Q: The target is a YqcC-like domain-containing protein from Marinobacterium: MTPAQQILPILMDIEREMRALELWSESMPDAEALMSQQPFCIDTLDFHEWVQWLLLPRLQHIVLEQLPLPESCSVAPMAEEAFKQISDDTGCLLQLLEELDRAVTDAS

The starting nanobody, numbered sequentially along its chain, is: EVQLVESGGGVVQPGRSLRLSCAASGFTLINYRMHWVRQAPGKGLEWIGNIILPWLKGYNPSLKSLVTISRDDSTNTLYLQMNSLRAEDTAIYYCAKSDGDGFNGKGSGGIDYWGKGTLVTVSS

Folding the sequences together gives this model.
Amino acid sequence: MTPAQQILPILMDIEREMRALELWSESMPDAEALMSQQPFCIDTLDFHEWVQWLLLPRLQHIVLEQLPLPESCSVAPMAEEAFKQISDDTGCLLQLLEELDRAVTDAS
Amino acid sequence: EVQLVESGGGVVQPGRSLRLSCAASGFTLINYRMHWVRQAPGKGLEWIGNIILPWLKGYNPSLKSLVTISRDDSTNTLYLQMNSLRAEDTAIYYCAKSDGDGFNGKGSGGIDYWGKGTLVTVSS
Repeated sequence: MTPAQQILPILMDIEREMRALELWSESMPDAEALMSQQPFCIDTLDFHEWVQWLLLPRLQHIVLEQLPLPESCSVAPMAEEAFKQISDDTGCLLQLLEELDRAVTDAS
Repeated sequence: EVQLVESGGGVVQPGRSLRLSCAASGFTLINYRMHWVRQAPGKGLEWIGNIILPWLKGYNPSLKSLVTISRDDSTNTLYLQMNSLRAEDTAIYYCAKSDGDGFNGKGSGGIDYWGKGTLVTVSS
């Protein structure tokens, strides 16, 4: 399996799950918020906004343009902490992010 | 090893345009936030802008109408286009790499590598 064949389906499943949990927005945050230099834009964005507007688009761009993947991906630990505040069951979304971490790290 | 090499500086007349290049080696530009920063004679560092994705860029509001940052991922090269140059744009221009990429939660939000700089002199 190519990285694209392995990673793109995971990205699509993450979007689908985030939409089902109502964690997907049609309104892009302002550019200044997206330009935060803090890890995960923790000072300007909710974690799911960072996933939607930075993580997924960056990985999609990398994979579709056949660019080198990052040497490691470790998003799931932050997701587990951030999702504690969400009352809905986020177990499937967390599992998908764990799968993404493994797929990107193993393919890099 | 990480290297950033700026080029394209020189002496230009006011009102002209200039494009600076930053050739990166030892890492892939797309995986990091890349910045342009300048330092005028006798002044501190002034942030010009940064780029995360081809459609996601940030600029210093005072410079936003004068500059454009772009990136060629196939050549691992960062660019700064400057238009309508003025005497106050005389400076050493640096490209810089952030210390974290946001994929693993590491990094202090700072810059860990700077280029050597390229001098732009705007003079009639």

A: All structures and binding effects here are computed rather than measured, so they may be mistaken.

Q: What effect do the binder mutations Arg33 to Lys and Gly109 to Ile have on binding?

A: Unfavourable: predicted binding suffers, so the starting design stays. In CDR1, Arg33 hydrogen-bonds to the backbone of target Ser36, while Gly109 in CDR3 grazes target Gln37. The variant cannot be placed reliably, so contacts cannot explain the loss.

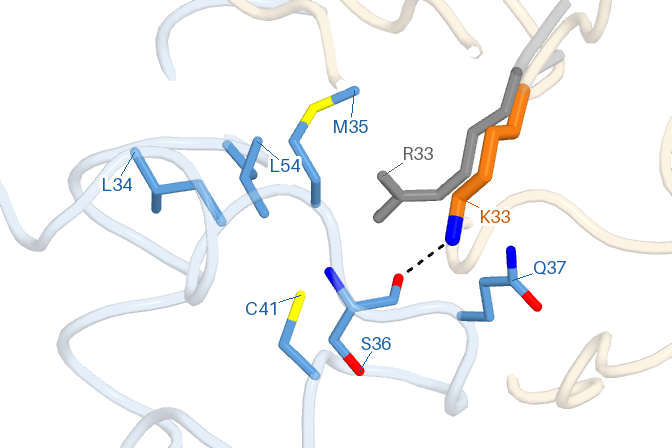
Arg33 to Lys, with the old side chain gray, the new one orange and target residues, including Met35, Ser36 and Gln37, blue. Dashes in these pictures mark polar contacts in a single prediction; the description keeps to bonds found in a majority of the models.

Q: How do Gly100 to Asn and Asn104 to Thr alter recognition?

A: Predicted recognition improves greatly, and both CDR3 mutations enter the running best. Gly100 has no stable contact, whereas Asn hydrogen-bonds to the backbone of target Gln37. Thr104 trades a hydrogen bond to target Ser72 for packing against it. The new bond may anchor the loop, but either mutation could be responsible.

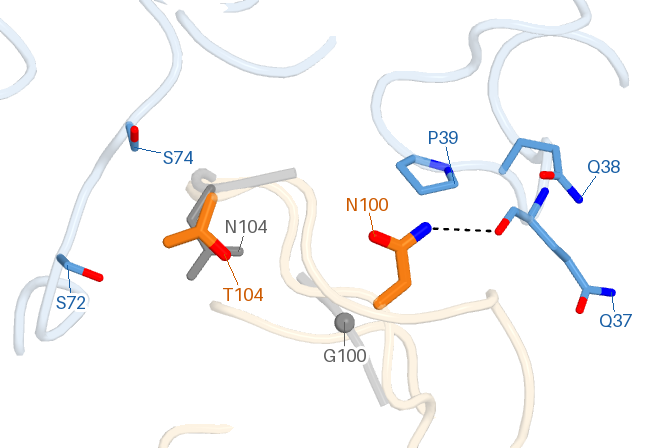
Gly100 to Asn and Asn104 to Thr, with target Gln37, Gln38 and Ser72.

Q: Is binding better or worse than the running best with Asn50 to Phe and Lys57 to Trp?

A: Far worse, as modelled, so neither is kept. Both original CDR2 residues brush target Met35. Phe50 packs against it and Trp57 finds no steady partner, while binder Ile52 and Leu56 lose their Met35 contacts. The added bulk may displace useful packing.

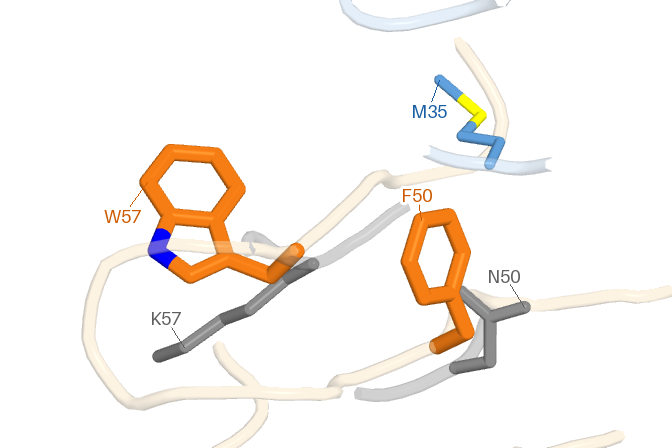
Asn50 to Phe and Lys57 to Trp, with target Met35.

Q: What is the effect of Leu53 to Tyr with Phe103 to Trp?

A: Predicted binding suffers badly, and the pair is dropped. Leu53 in CDR2 rests on target Arg58. Phe103 in CDR3 nestles among target Leu55, Arg58, Leu59, Pro70 and Cys73, with a backbone-to-backbone hydrogen bond to Ser74. Larger side chains may not fit, but the variant has no dependable pose to confirm that.

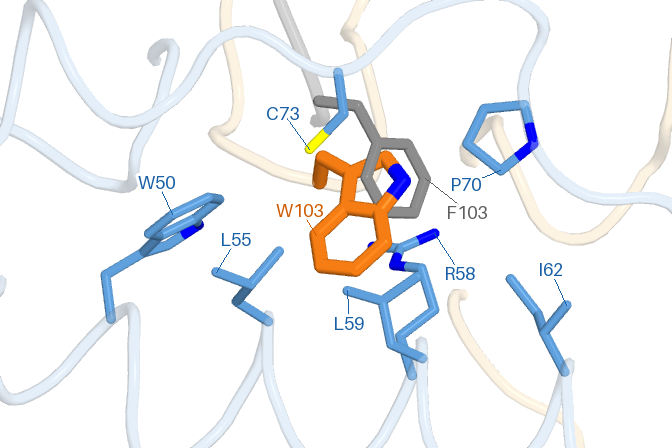
Phe103 to Trp, laid onto the earlier design's pose, with target Leu55, Arg58, Leu59, Pro70 and Cys73.

Q: How does recognition respond to Ile30 to Leu and Gly105 to Phe?

A: It is predicted to worsen, so the running best stands. Ile30 in CDR1 packs against target His61, Ile62 and Leu67, and its backbone hydrogen-bonds to target Arg58. Leu loses that bond and the Leu67 contact, perhaps because it branches differently. In CDR3, Phe105 packs against target Pro39, Phe40 and Met78, where Gly only skims the first two, yet the pair still loses.

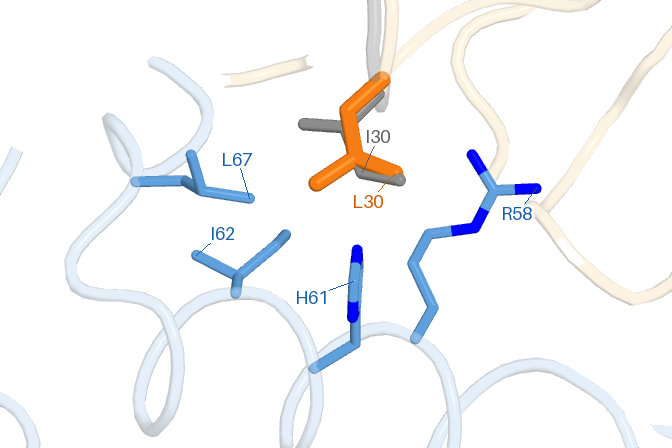
Ile30 to Leu, with target Arg58, His61, Ile62 and Leu67.

Q: With Asn31 to Asp and Asn100 to Arg, how does the binder compare with the running best?

A: It is far worse in the prediction, and both are discarded. Position 31 in CDR1 stays in faint contact with target Arg58 and Pro70. Arg100 keeps the bond to the backbone of target Gln37 and adds packing there, while binder Arg33 loses its own. The two arginines may crowd or repel each other.

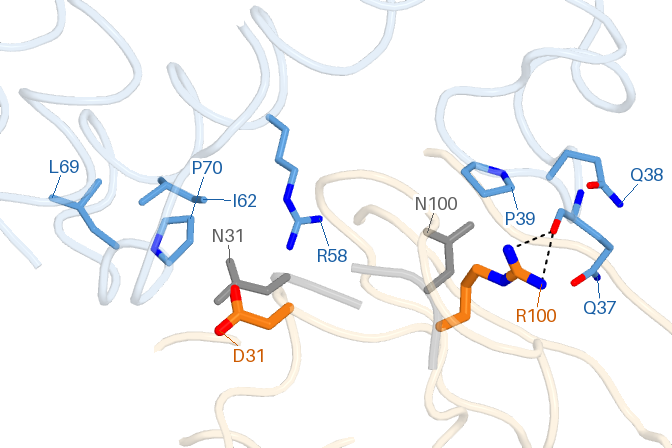
Asn31 to Asp and Asn100 to Arg, with target Gln37, Arg58 and Pro70.

Q: How would you characterise Ile30 to Glu with Lys57 to Trp?

A: Strongly unfavourable for computed binding, so neither stays. Of Ile30's contacts, Glu retains only target Leu67, and binder Trp55 loses target Pro57. Trp57, like Lys, scarcely reaches target Met35. A carboxylate probably suits Ile30's largely nonpolar patch poorly, though Trp57 may share the blame.

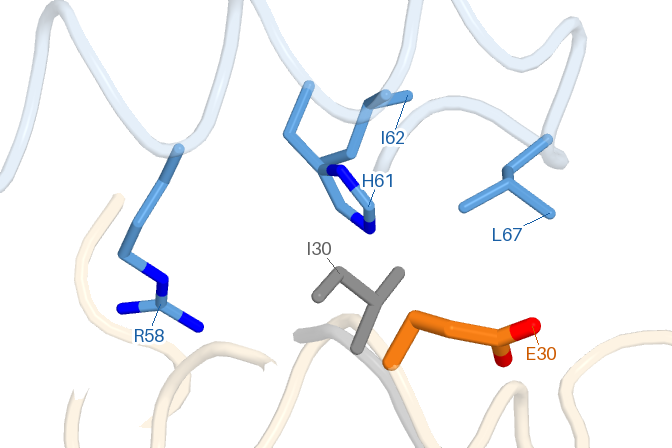
Ile30 to Glu, with target Arg58, His61, Ile62 and Leu67.

Q: What happens to recognition with Trp55 to Tyr and Gly58 to Tyr?

A: Modelled recognition worsens, and this CDR2 pair is set aside. Trp55 lies against target Pro57 and His61, whereas Tyr55 meets target Met28 instead. Gly58 only grazes target Met35, while Tyr58 packs there and hydrogen-bonds to target Glu32. Losing the broad indole against the helix may outweigh those gains.

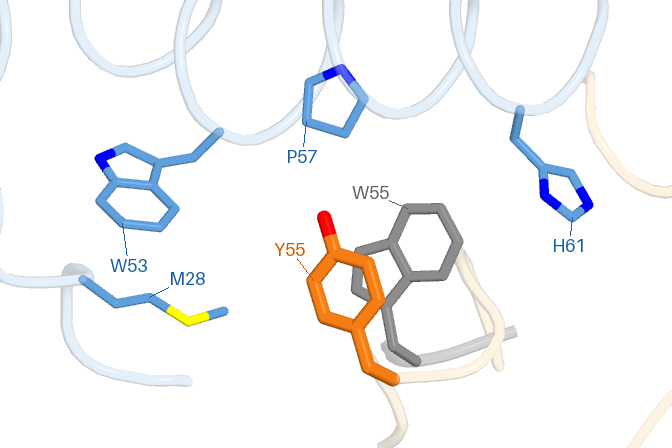
Trp55 to Tyr, with target Met28, Pro57 and His61.

Q: Is binding better or worse after Arg33 to Phe and Thr104 to Ile?

A: It is expected to be far worse, so the running best holds. Arg33 hydrogen-bonds to the backbones of target Met35 and Ser36, whereas Phe only packs, against target Met35 and Gln37. Position 104 shifts from target Ser72 to Cys73 and Ser74. The lost bonds are a plausible cost, though this step does not isolate them.

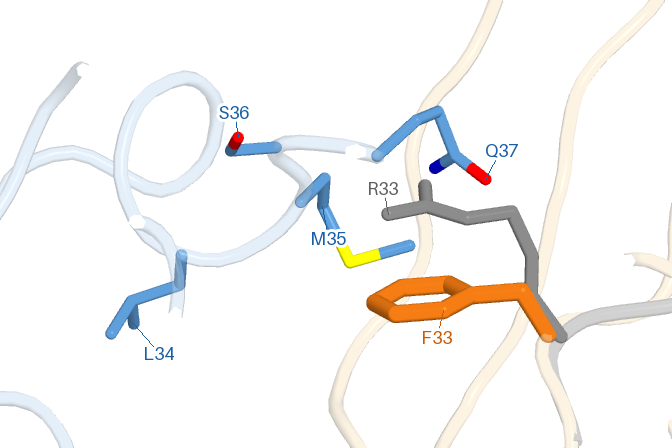
Arg33 to Phe, with target Met35, Ser36 and Gln37.

Q: What do Arg33 to Tyr and Ile52 to Trp do to binding?

A: Predicted binding suffers heavily, and neither is retained. Tyr33 keeps the bond to target Ser36 but loses the one to Met35. In CDR2, Ile52 touches target Met35, and Trp extends to target Leu54 and Arg58 too. The binder's framework Asp73 loses its hydrogen bond to target His61, suggesting that the larger rings shift the binder.

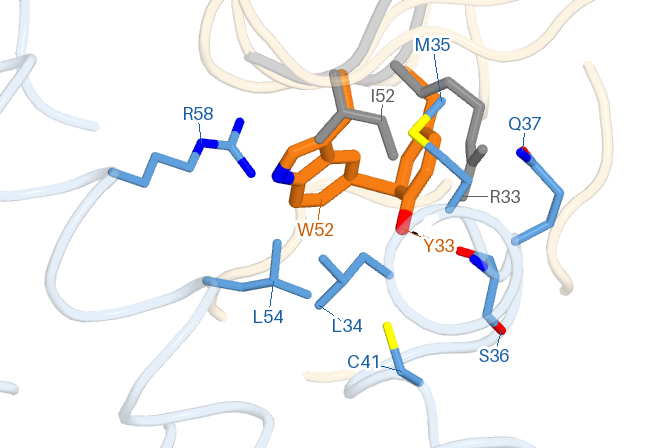
Arg33 to Tyr and Ile52 to Trp, with target Met35, Ser36, Leu54 and Arg58.

Q: How does Arg33 to Gln alter recognition?

A: Predicted recognition improves, and Gln33 joins the running best. It keeps the bond to the backbone of target Met35, gives up Ser36, and hydrogen-bonds to target Gln37 where Arg only packs. Binder His35 also bonds to Gln37, and binder Ile30 and Asn50 gain packing, although Trp55 loses target Pro57. A shorter, neutral amide seems to suit this loop.

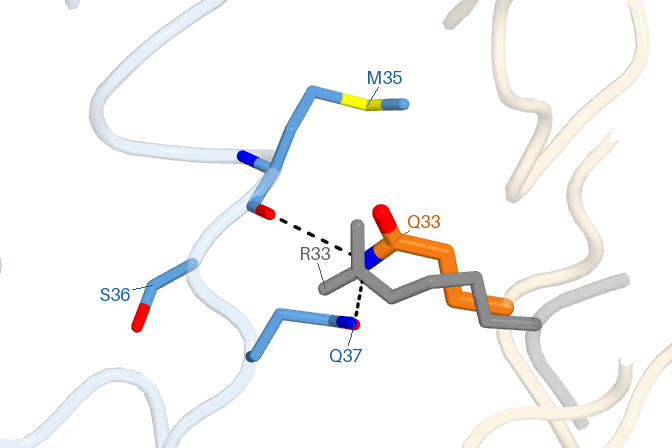
Arg33 to Gln, with target Met35, Ser36 and Gln37.

Q: After Asn31 to Asp and Gly102 to Phe, does the nanobody hold the target more or less tightly than the running best?

A: More tightly, as computed, and both are carried forward. Gly102 in CDR3 hardly touches the target, whereas Phe packs against its Trp50, Leu54, Leu55 and Arg58. Binder Trp55 gains target Pro57 and His61, though some contacts go, including Gln33's bond to target Gln37. Asp31 remains peripheral, so filling the hydrophobic patch is the likelier cause.

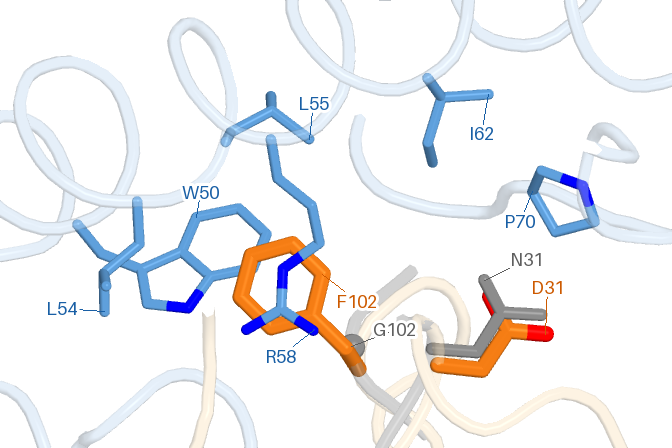
Gly102 to Phe and Asn31 to Asp, with target Trp50, Leu54, Leu55, Arg58 and Pro70.

Q: What is the effect of Lys57 to Met with Phe102 to Leu?

A: Very unfavourable for predicted binding, so both are dropped. Leu102 holds only target Arg58, losing Trp50, Leu54 and Leu55, while position 57 still just brushes target Met35. This suggests that the patch needs the ring's reach.

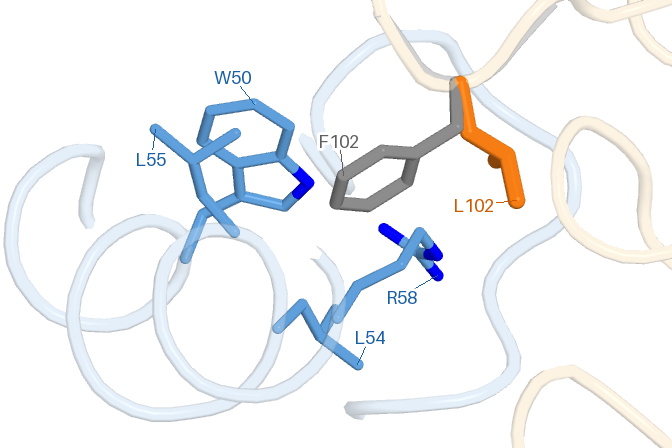
Phe102 to Leu, with target Trp50, Leu54, Leu55 and Arg58.

Q: How do Leu56 to Trp and Gly58 to Val change recognition?

A: It worsens in the model, leaving the running best unchanged. Leu56 in CDR2 sits against target Leu34 and Met35, and Trp swaps Met35 for target Met28. Val58 adds packing against target Ala31 and Met35, and hydrogen bonds appear elsewhere. The contacts do not clearly explain the decline.

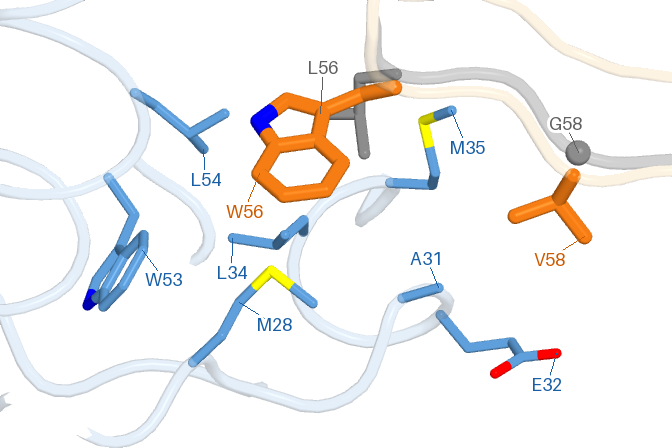
Leu56 to Trp and Gly58 to Val, with target Met28, Ala31, Leu34 and Met35.

Q: Is the nanobody a better or a worse binder with Tyr32 to Gln?

A: Worse, by prediction, so Tyr stays. Either residue at this CDR1 position only grazes target Arg58. Binder Pro54 loses target His61, while other contacts form. Tyr may support the loop's shape, but the contacts leave the cause open.

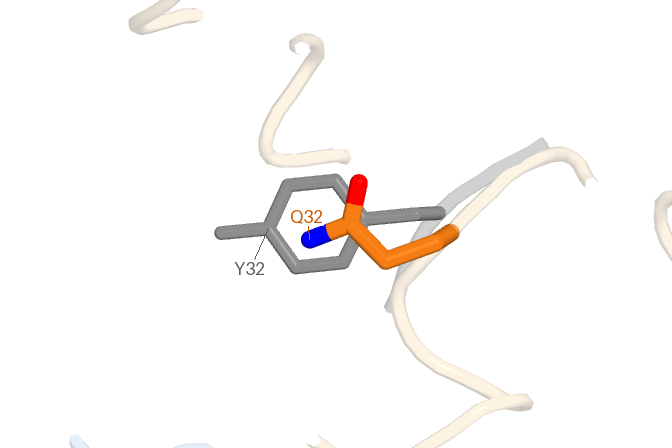
Tyr32 to Gln, with no target residue near enough to draw.

Q: How would you characterise Leu56 to Ile with Gly109 to Asn?

A: Unfavourable: expected binding suffers, and neither is kept. Ile56 retains target Leu34 and Met35 and adds Met28. Asn109 hydrogen-bonds to target Gln38, which Gly merely skims. Binder Pro54 again loses target His61, so gains at these positions may come at a cost elsewhere.

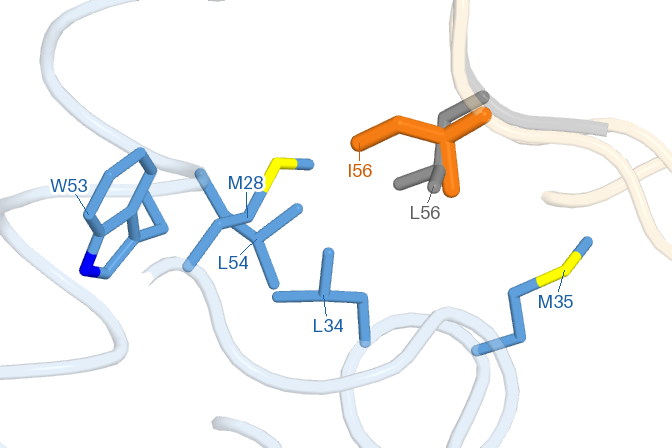
Leu56 to Ile, with target Met28, Leu34 and Met35.

Q: Which design is best overall?

A: The one carrying Asn31 to Asp, Arg33 to Gln, Gly100 to Asn, Gly102 to Phe and Asn104 to Thr. It is predicted to bind far better than the start, with a confidently modelled interface. Its sequence is: EVQLVESGGGVVQPGRSLRLSCAASGFTLIDYQMHWVRQAPGKGLEWIGNIILPWLKGYNPSLKSLVTISRDDSTNTLYLQMNSLRAEDTAIYYCAKSDNDFFTGKGSGGIDYWGKGTLVTVSS

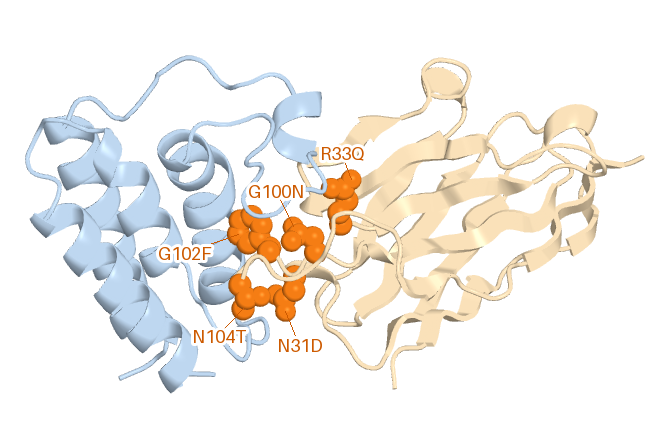
The final complex, with the target pale blue, the binder pale orange and the mutated side chains as orange spheres.

Q: What does this target want from a binder?

A: The predictions favour hydrophobic cover of the helical surface around target Arg58, with Phe at binder positions 102 and 103, supported by Ile30, Leu53, Pro54 and Trp55. Binder Ile52 and Leu56 cover target Met35, and framework Asp73 hydrogen-bonds to target His61. Near target Met35, Ser36 and Gln37, they favour neutral amides on the binder: Gln33, and probably Asn100, whose gain comes paired with Thr104.

They disfavour variants with aromatics at binder position 33, Leu or Glu at 30, Arg at 100, Leu at 102, Trp at 103 or extra bulk in CDR2, though all that evidence comes from paired mutations. Tyr32 is worth keeping, and extra contacts alone do not ensure better predicted binding.